Client: This site on the ribosomal subunit interface protein from Alphaproteobacteria mixes exposed hydrophobic side chains with acidic and basic ones, across helices and loops. How does a binder cover the greasy parts without stranding the charges? My starting point is a 94-residue minibinder.

Target sequence: MQVILHNHDAVHGFESAQEFAEDVLGRALKGKSDKLTRVEIWISDENSHKGGADDKRCSMEAHPKGRKPVGVKNFAADIPAAIRGAATKLSHALEHELRK

Starting binder: NSEELEGLSPEEAAEEARETFARRNIRLIRKYLRMLRRYWGEMSPEQRRRYRRLVREFKENERKGFTFESANRLYQLTAKLIGEVERDMRRRRQ

Consultant: We can judge swaps step by step against the best design so far, the template. Every structure and effect here comes from comparing computed models, and none is measured.

Client: Is binding preserved with isoleucine in place of the binder's Thr20, glutamine in place of Arg24 and leucine in place of Tyr32?

Consultant: No, predicted binding is reduced. In the template's first helix, Thr20 rests on target Phe20, Arg24 forms salt bridges with target Glu19 and Asp23, and Tyr32 hydrogen-bonds to target Glu15 and the His12 backbone. The variant has no reliable pose, and no single swap can be blamed.

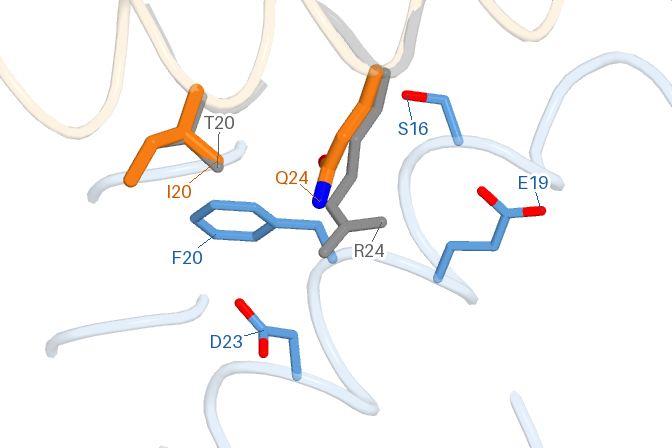
Gln24 and Ile20 overlaid on the template's pose near target Ser16, Glu19, Phe20 and Asp23, with old side chains gray, new ones orange and target residues blue. These views use one predicted model apiece and draw its polar contacts as dashes; only those that persist from model to model count as bonds in the text.

Client: Is lysine in place of the binder's Arg18 predicted to strengthen or weaken binding?

Consultant: To weaken it. Arg18, in the first helix, forms a salt bridge with target Asp78. Lysine keeps the charge, yet the model cannot place this variant with confidence, so arginine's reach or broad guanidinium group may matter.

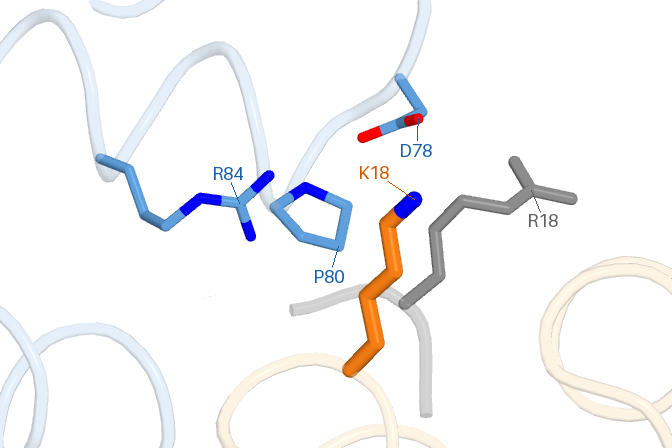
Lysine in place of Arg18, with target Asp78, Pro80 and Arg84.

Client: Is glutamine in place of the binder's Asn25 an upgrade?

Consultant: Yes, a predicted upgrade, and it becomes the template. Asn25 hydrogen-bonds from the first helix to target Ser16, whereas the longer glutamine only grazes that serine. The contacts don't explain the gain.

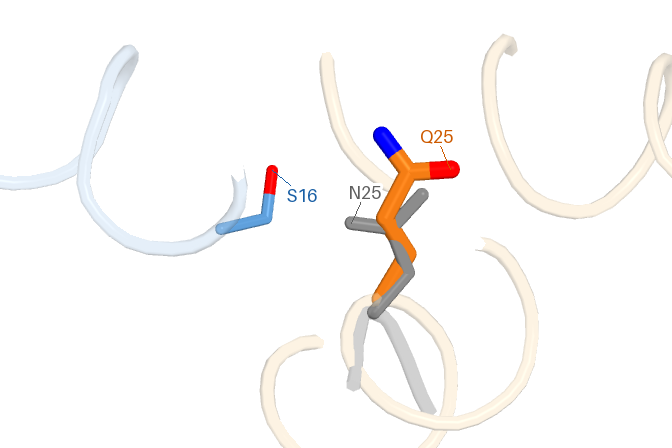
Glutamine in place of Asn25, with target Ser16.

Client: Does tyrosine in place of the binder's Phe68 weaken or strengthen binding?

Consultant: It weakens predicted binding. Phe68, in the third helix, lies against target Asp78 and Pro80, and tyrosine keeps only the proline contact. Its hydroxyl may be awkward to accommodate there.

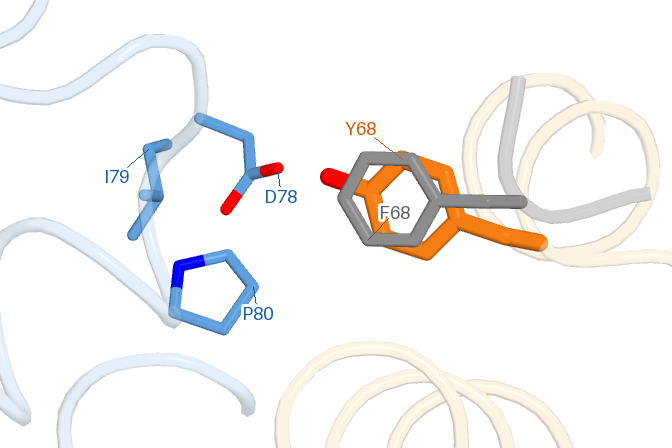
Tyrosine in place of Phe68, with target Asp78, Ile79 and Pro80.

Client: Does asparagine in place of the binder's Tyr75 compromise recognition?

Consultant: Yes, predicted recognition suffers badly. From the third helix, Tyr75 hydrogen-bonds to the target backbone at His12, Glu15 and Ser16 and leans on Gly13 and Ser16. No dependable pose emerges with asparagine, which is probably too short to do either job.

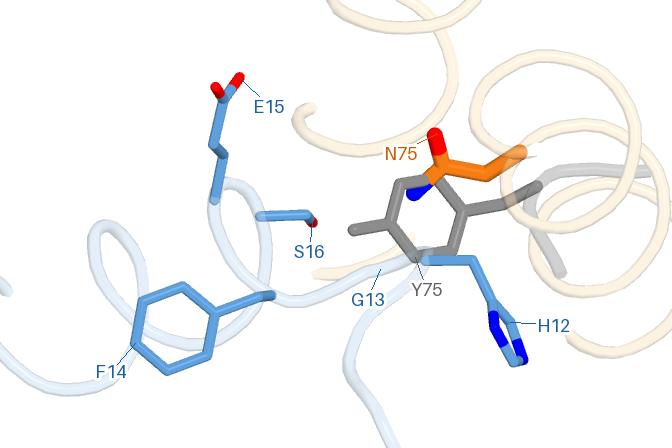
Asparagine in place of Tyr75, with target His12, Gly13, Phe14, Glu15 and Ser16.

Client: With tyrosine in place of Phe21, alanine in place of Gln25 and glutamate in place of Ala79, does the binder become less sticky?

Consultant: Yes, far less sticky in the prediction. In the template, Phe21 nestles among target Ser16, Ala17, Phe20, Ile79 and Pro80, Gln25 brushes target Ser16, and Ala79 meets target His12. The variant's placement is uncertain, and the three effects can't be separated.

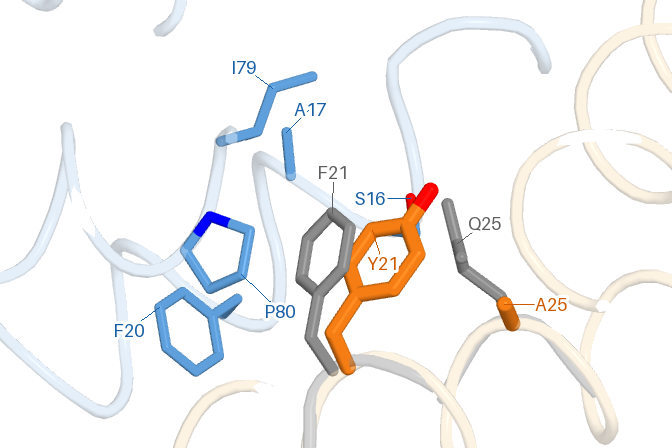
Tyr21 and Ala25 overlaid on the template's pose, with target Ser16, Ala17, Phe20, Ile79 and Pro80.

Client: Is binding preserved with methionine in place of the binder's Leu28?

Consultant: No, predicted binding drops sharply. Leu28 sits in the first helix against target Glu15 and Ser16, while the methionine variant finds no convincing pose. Both side chains are hydrophobic, so leucine's compact, branched shape probably matters.

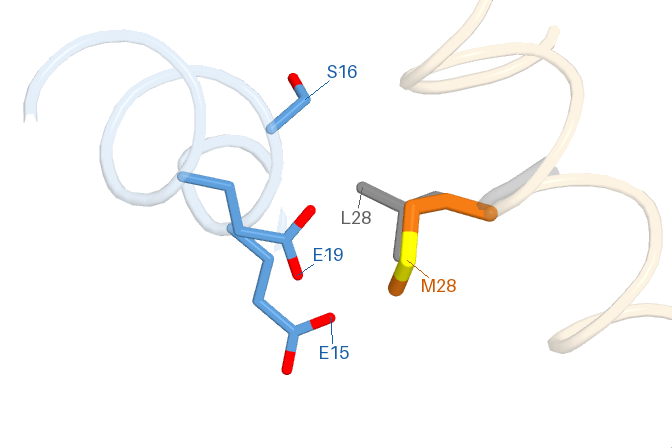
Methionine in place of Leu28, with target Glu15, Ser16 and Glu19.

Client: Is isoleucine in place of the binder's Ala14 predicted to strengthen or weaken binding?

Consultant: To weaken it greatly. Ala14, early in the first helix, only skims target Arg84, so lost contact explains little. With no trustworthy pose for the variant, I can only suggest that the extra bulk crowds the interface or the binder's own fold.

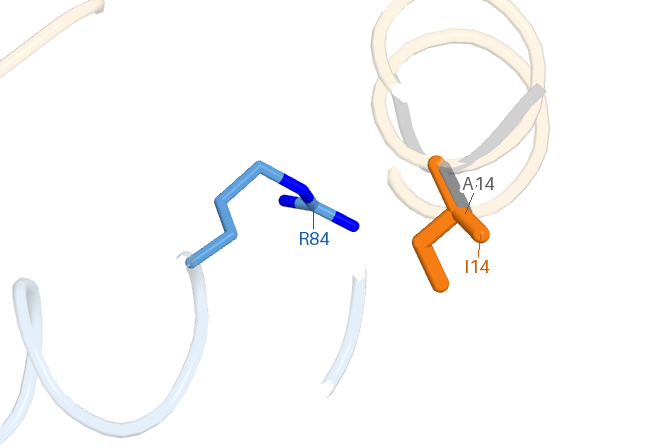
Isoleucine in place of Ala14, overlaid on the template's pose, with target Arg84.

Client: Is tyrosine in place of the binder's Arg27 an upgrade?

Consultant: No, a predicted downgrade. Arg27 forms a salt bridge from the first helix to target Glu19, and tyrosine makes no lasting target contact. Binder Tyr75 gains a hydrogen bond to the target's Gly13 backbone, but that apparently doesn't repay the lost charge pair.

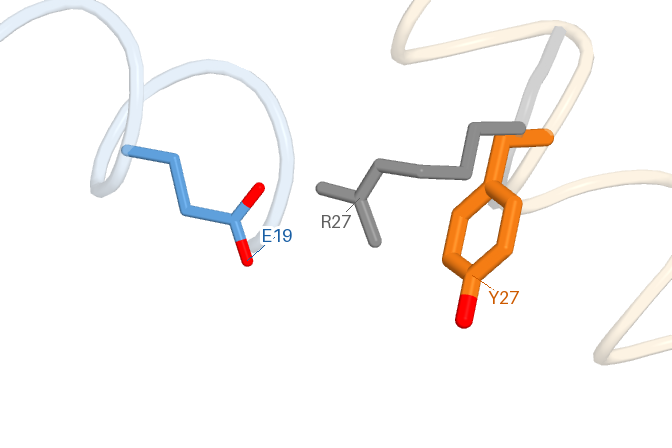
Tyrosine in place of Arg27, with target Glu19.

Client: Does valine in place of the binder's Arg24 weaken or strengthen binding?

Consultant: It strengthens predicted binding greatly, giving a new template. Arginine lies across target Glu19 and Phe20 and pairs with Glu19 and Asp23, while valine simply rests on target Ser16. Elsewhere, binder Glu16 gains a salt bridge with target Arg84, and binder Ala17 meets target Pro80. A compact side chain may let the helix seat better, outweighing salt bridges that must compete with water.

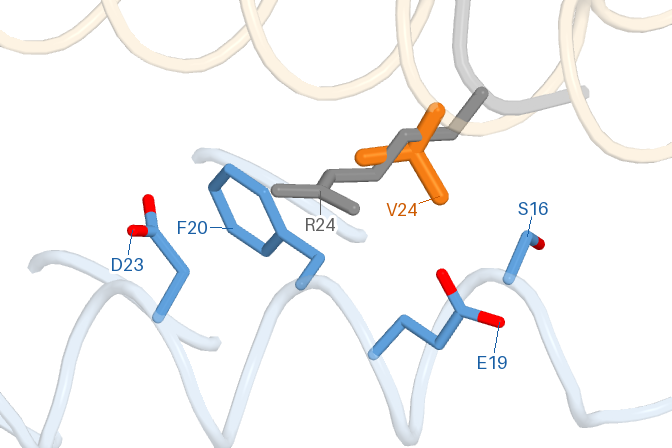
Valine in place of Arg24, with target Ser16, Glu19, Phe20 and Asp23.

Client: Does leucine in place of the binder's Met35 compromise recognition?

Consultant: No, predicted recognition is about the same, and the template stays. Met35, in the first helix, hardly reaches target His12, and leucine has no persistent contact, so little seems to be at stake.

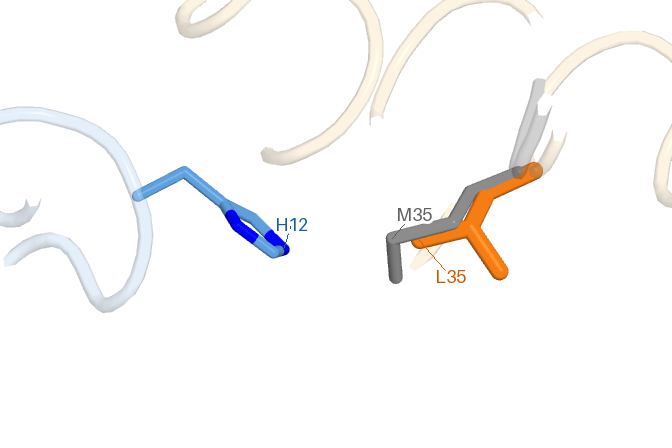
Leucine in place of Met35, with target His12.

Client: With methionine in place of Arg18, does the binder become less sticky?

Consultant: Yes, it is predicted to be much less sticky. Arg18 both lies against target Asp78 and pairs with its charge. Methionine is long but neutral, and the variant can't be placed reliably. Together with the lysine result, this suggests that both charge and shape count.

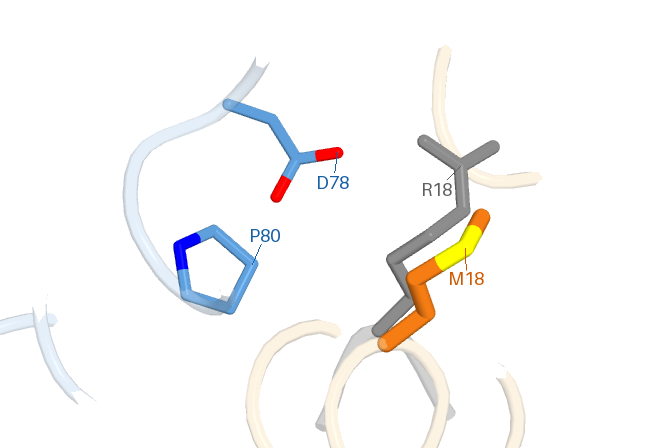
Methionine in place of Arg18, overlaid on the template's pose, with target Asp78 and Pro80.

Client: Is binding preserved with threonine in place of the binder's Asn1, tyrosine in place of Val24 and asparagine in place of Tyr75?

Consultant: No, predicted binding falls steeply. Position 1 loses only a faint touch on target His92. Tyr24 spreads over target Ser16, Glu19, Phe20 and Asp23, hydrogen-bonding to the last, but Asn75 gives up the backbone hydrogen bonds and just grazes target Gly13. Binder Leu28 shifts from target Ser16 and Glu19 to Gly13, and binder Tyr32 gains hydrogen bonds around target His12 and Gly13. Asn75 is the likely culprit, since it does great harm alone, so Tyr24 remains unjudged.

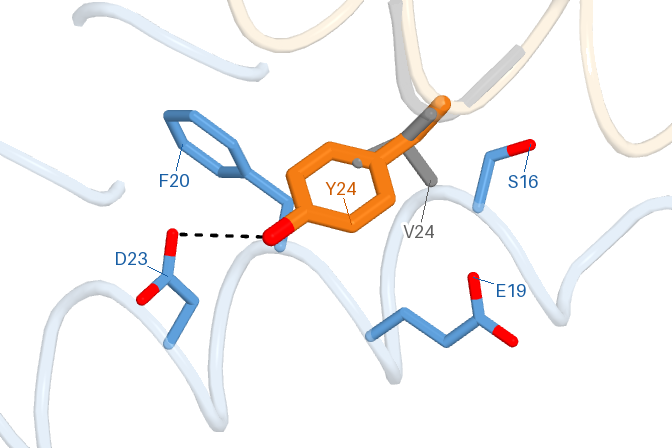
Tyrosine in place of Val24, with target Ser16, Glu19, Phe20 and Asp23.

Client: Are glutamate in place of the binder's Pro10, tyrosine in place of Phe21 and isoleucine in place of Val24 predicted to strengthen or weaken binding?

Consultant: To strengthen it, and all three enter the template. Position 10 makes no steady target contact either way. Tyr21 keeps phenylalanine's contacts with target Ser16, Phe20 and Pro80, reaches Ala17 and Ile79, and hydrogen-bonds to Ser16. Ile24 extends valine's coverage to target Glu19 and Phe20. Binder Ala17 also meets target Phe20, though binder Glu16 loses its salt bridge with target Arg84. Fuller packing plausibly helps, but the credit is shared. Tyr21 also appears in the earlier losing trio, so its company evidently matters.

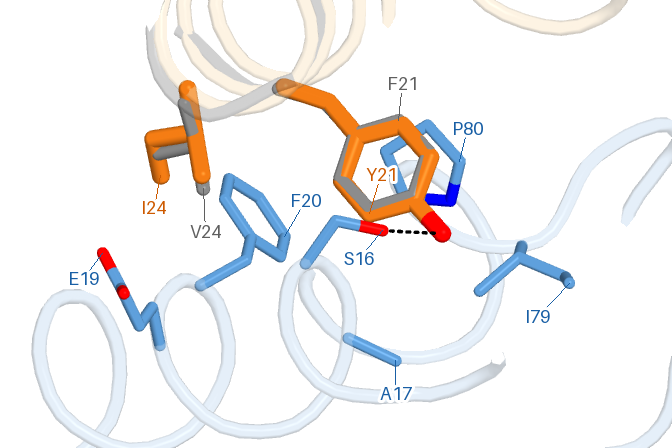
Tyr21 and Ile24 replacing phenylalanine and valine, with target Ser16, Ala17, Glu19, Phe20, Ile79 and Pro80.

Client: Is it an upgrade to put valine in place of the binder's Arg18, phenylalanine in place of Leu28 and leucine in place of Tyr32?

Consultant: No, a large predicted downgrade, with no credible pose. Valine cannot form the salt bridge with target Asp78, phenylalanine brings more bulk to target Glu15 and Ser16, and leucine cannot hydrogen-bond to target His12 or Glu15. Any of these could contribute.

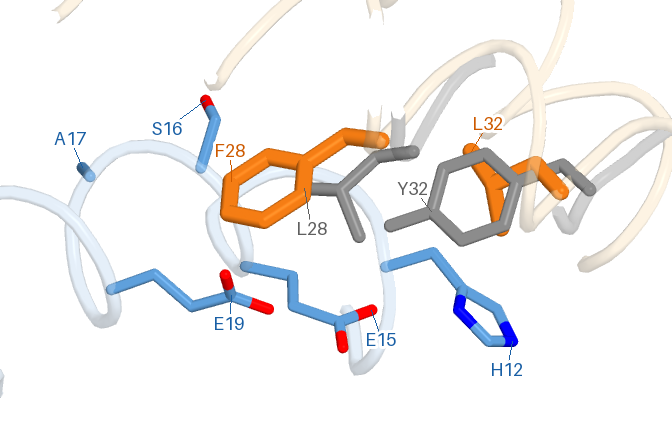
Phe28 and Leu32 overlaid on the template's pose, with target His12, Glu15, Ser16, Ala17 and Glu19.

Client: Do glutamate in place of the binder's Leu5, phenylalanine in place of Thr78 and serine in place of Ala79 weaken or strengthen binding?

Consultant: Neither; predicted binding is steady, so the template stands. Glu5, in a loop, loses leucine's contact with target Arg84. In the third helix, position 78 stays off the target, and Ser79 trades alanine's contact with target His12 for a light touch on Gly13. These contacts seem peripheral, though the effects could offset each other.

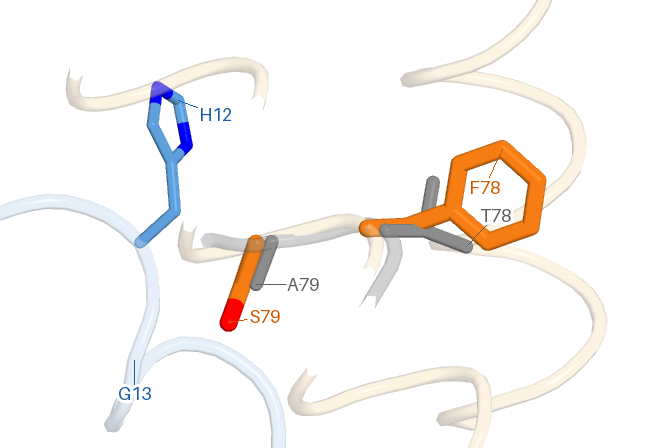
Ser79 and Phe78 replacing alanine and threonine, with target His12 and Gly13.

Client: Which design comes out best overall?

Consultant: The one carrying Glu10, Tyr21, Ile24 and Gln25. It is predicted to bind far better than the start, with a confidently modelled interface in which Gln25 now hydrogen-bonds to target Ser16.

Its sequence: NSEELEGLSEEEAAEEARETYARIQIRLIRKYLRMLRRYWGEMSPEQRRRYRRLVREFKENERKGFTFESANRLYQLTAKLIGEVERDMRRRRQ

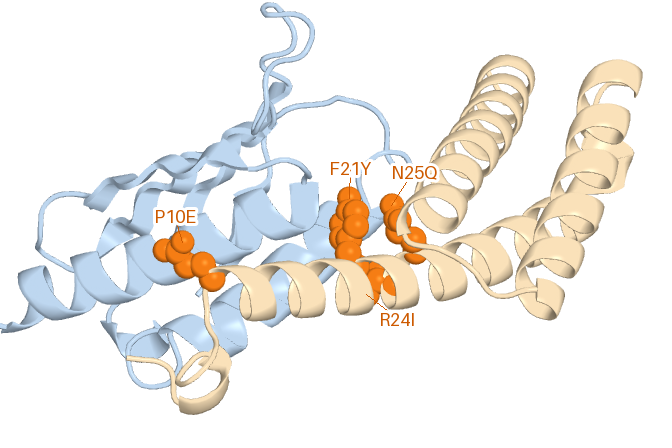
The whole final complex, with the target pale blue, the binder pale orange and side chains that differ from the start as orange spheres.

Client: So what does this target want from a binder?

Consultant: The predictions favor a hydrophobic center with polar anchors around it. On the binder, that means an aromatic ring at 21 against target Phe20, Ile79 and Pro80, valine or isoleucine at 24 and leucine at 28 around target Ser16, glutamine at 25, and phenylalanine at 68 beside target Pro80. The anchors are Arg18 for target Asp78, Arg27 for target Glu19, and Tyr75 for the backbone around target His12 to Ser16. Binder Tyr32 bonds in that region too, though it is never changed alone.

They disfavor extra bulk at 14, a long arginine at 24, a short side chain at 75 and loss of the charge at 18 or 27. Even lookalikes, namely lysine at 18, methionine at 28 and tyrosine at 68, lower predicted binding.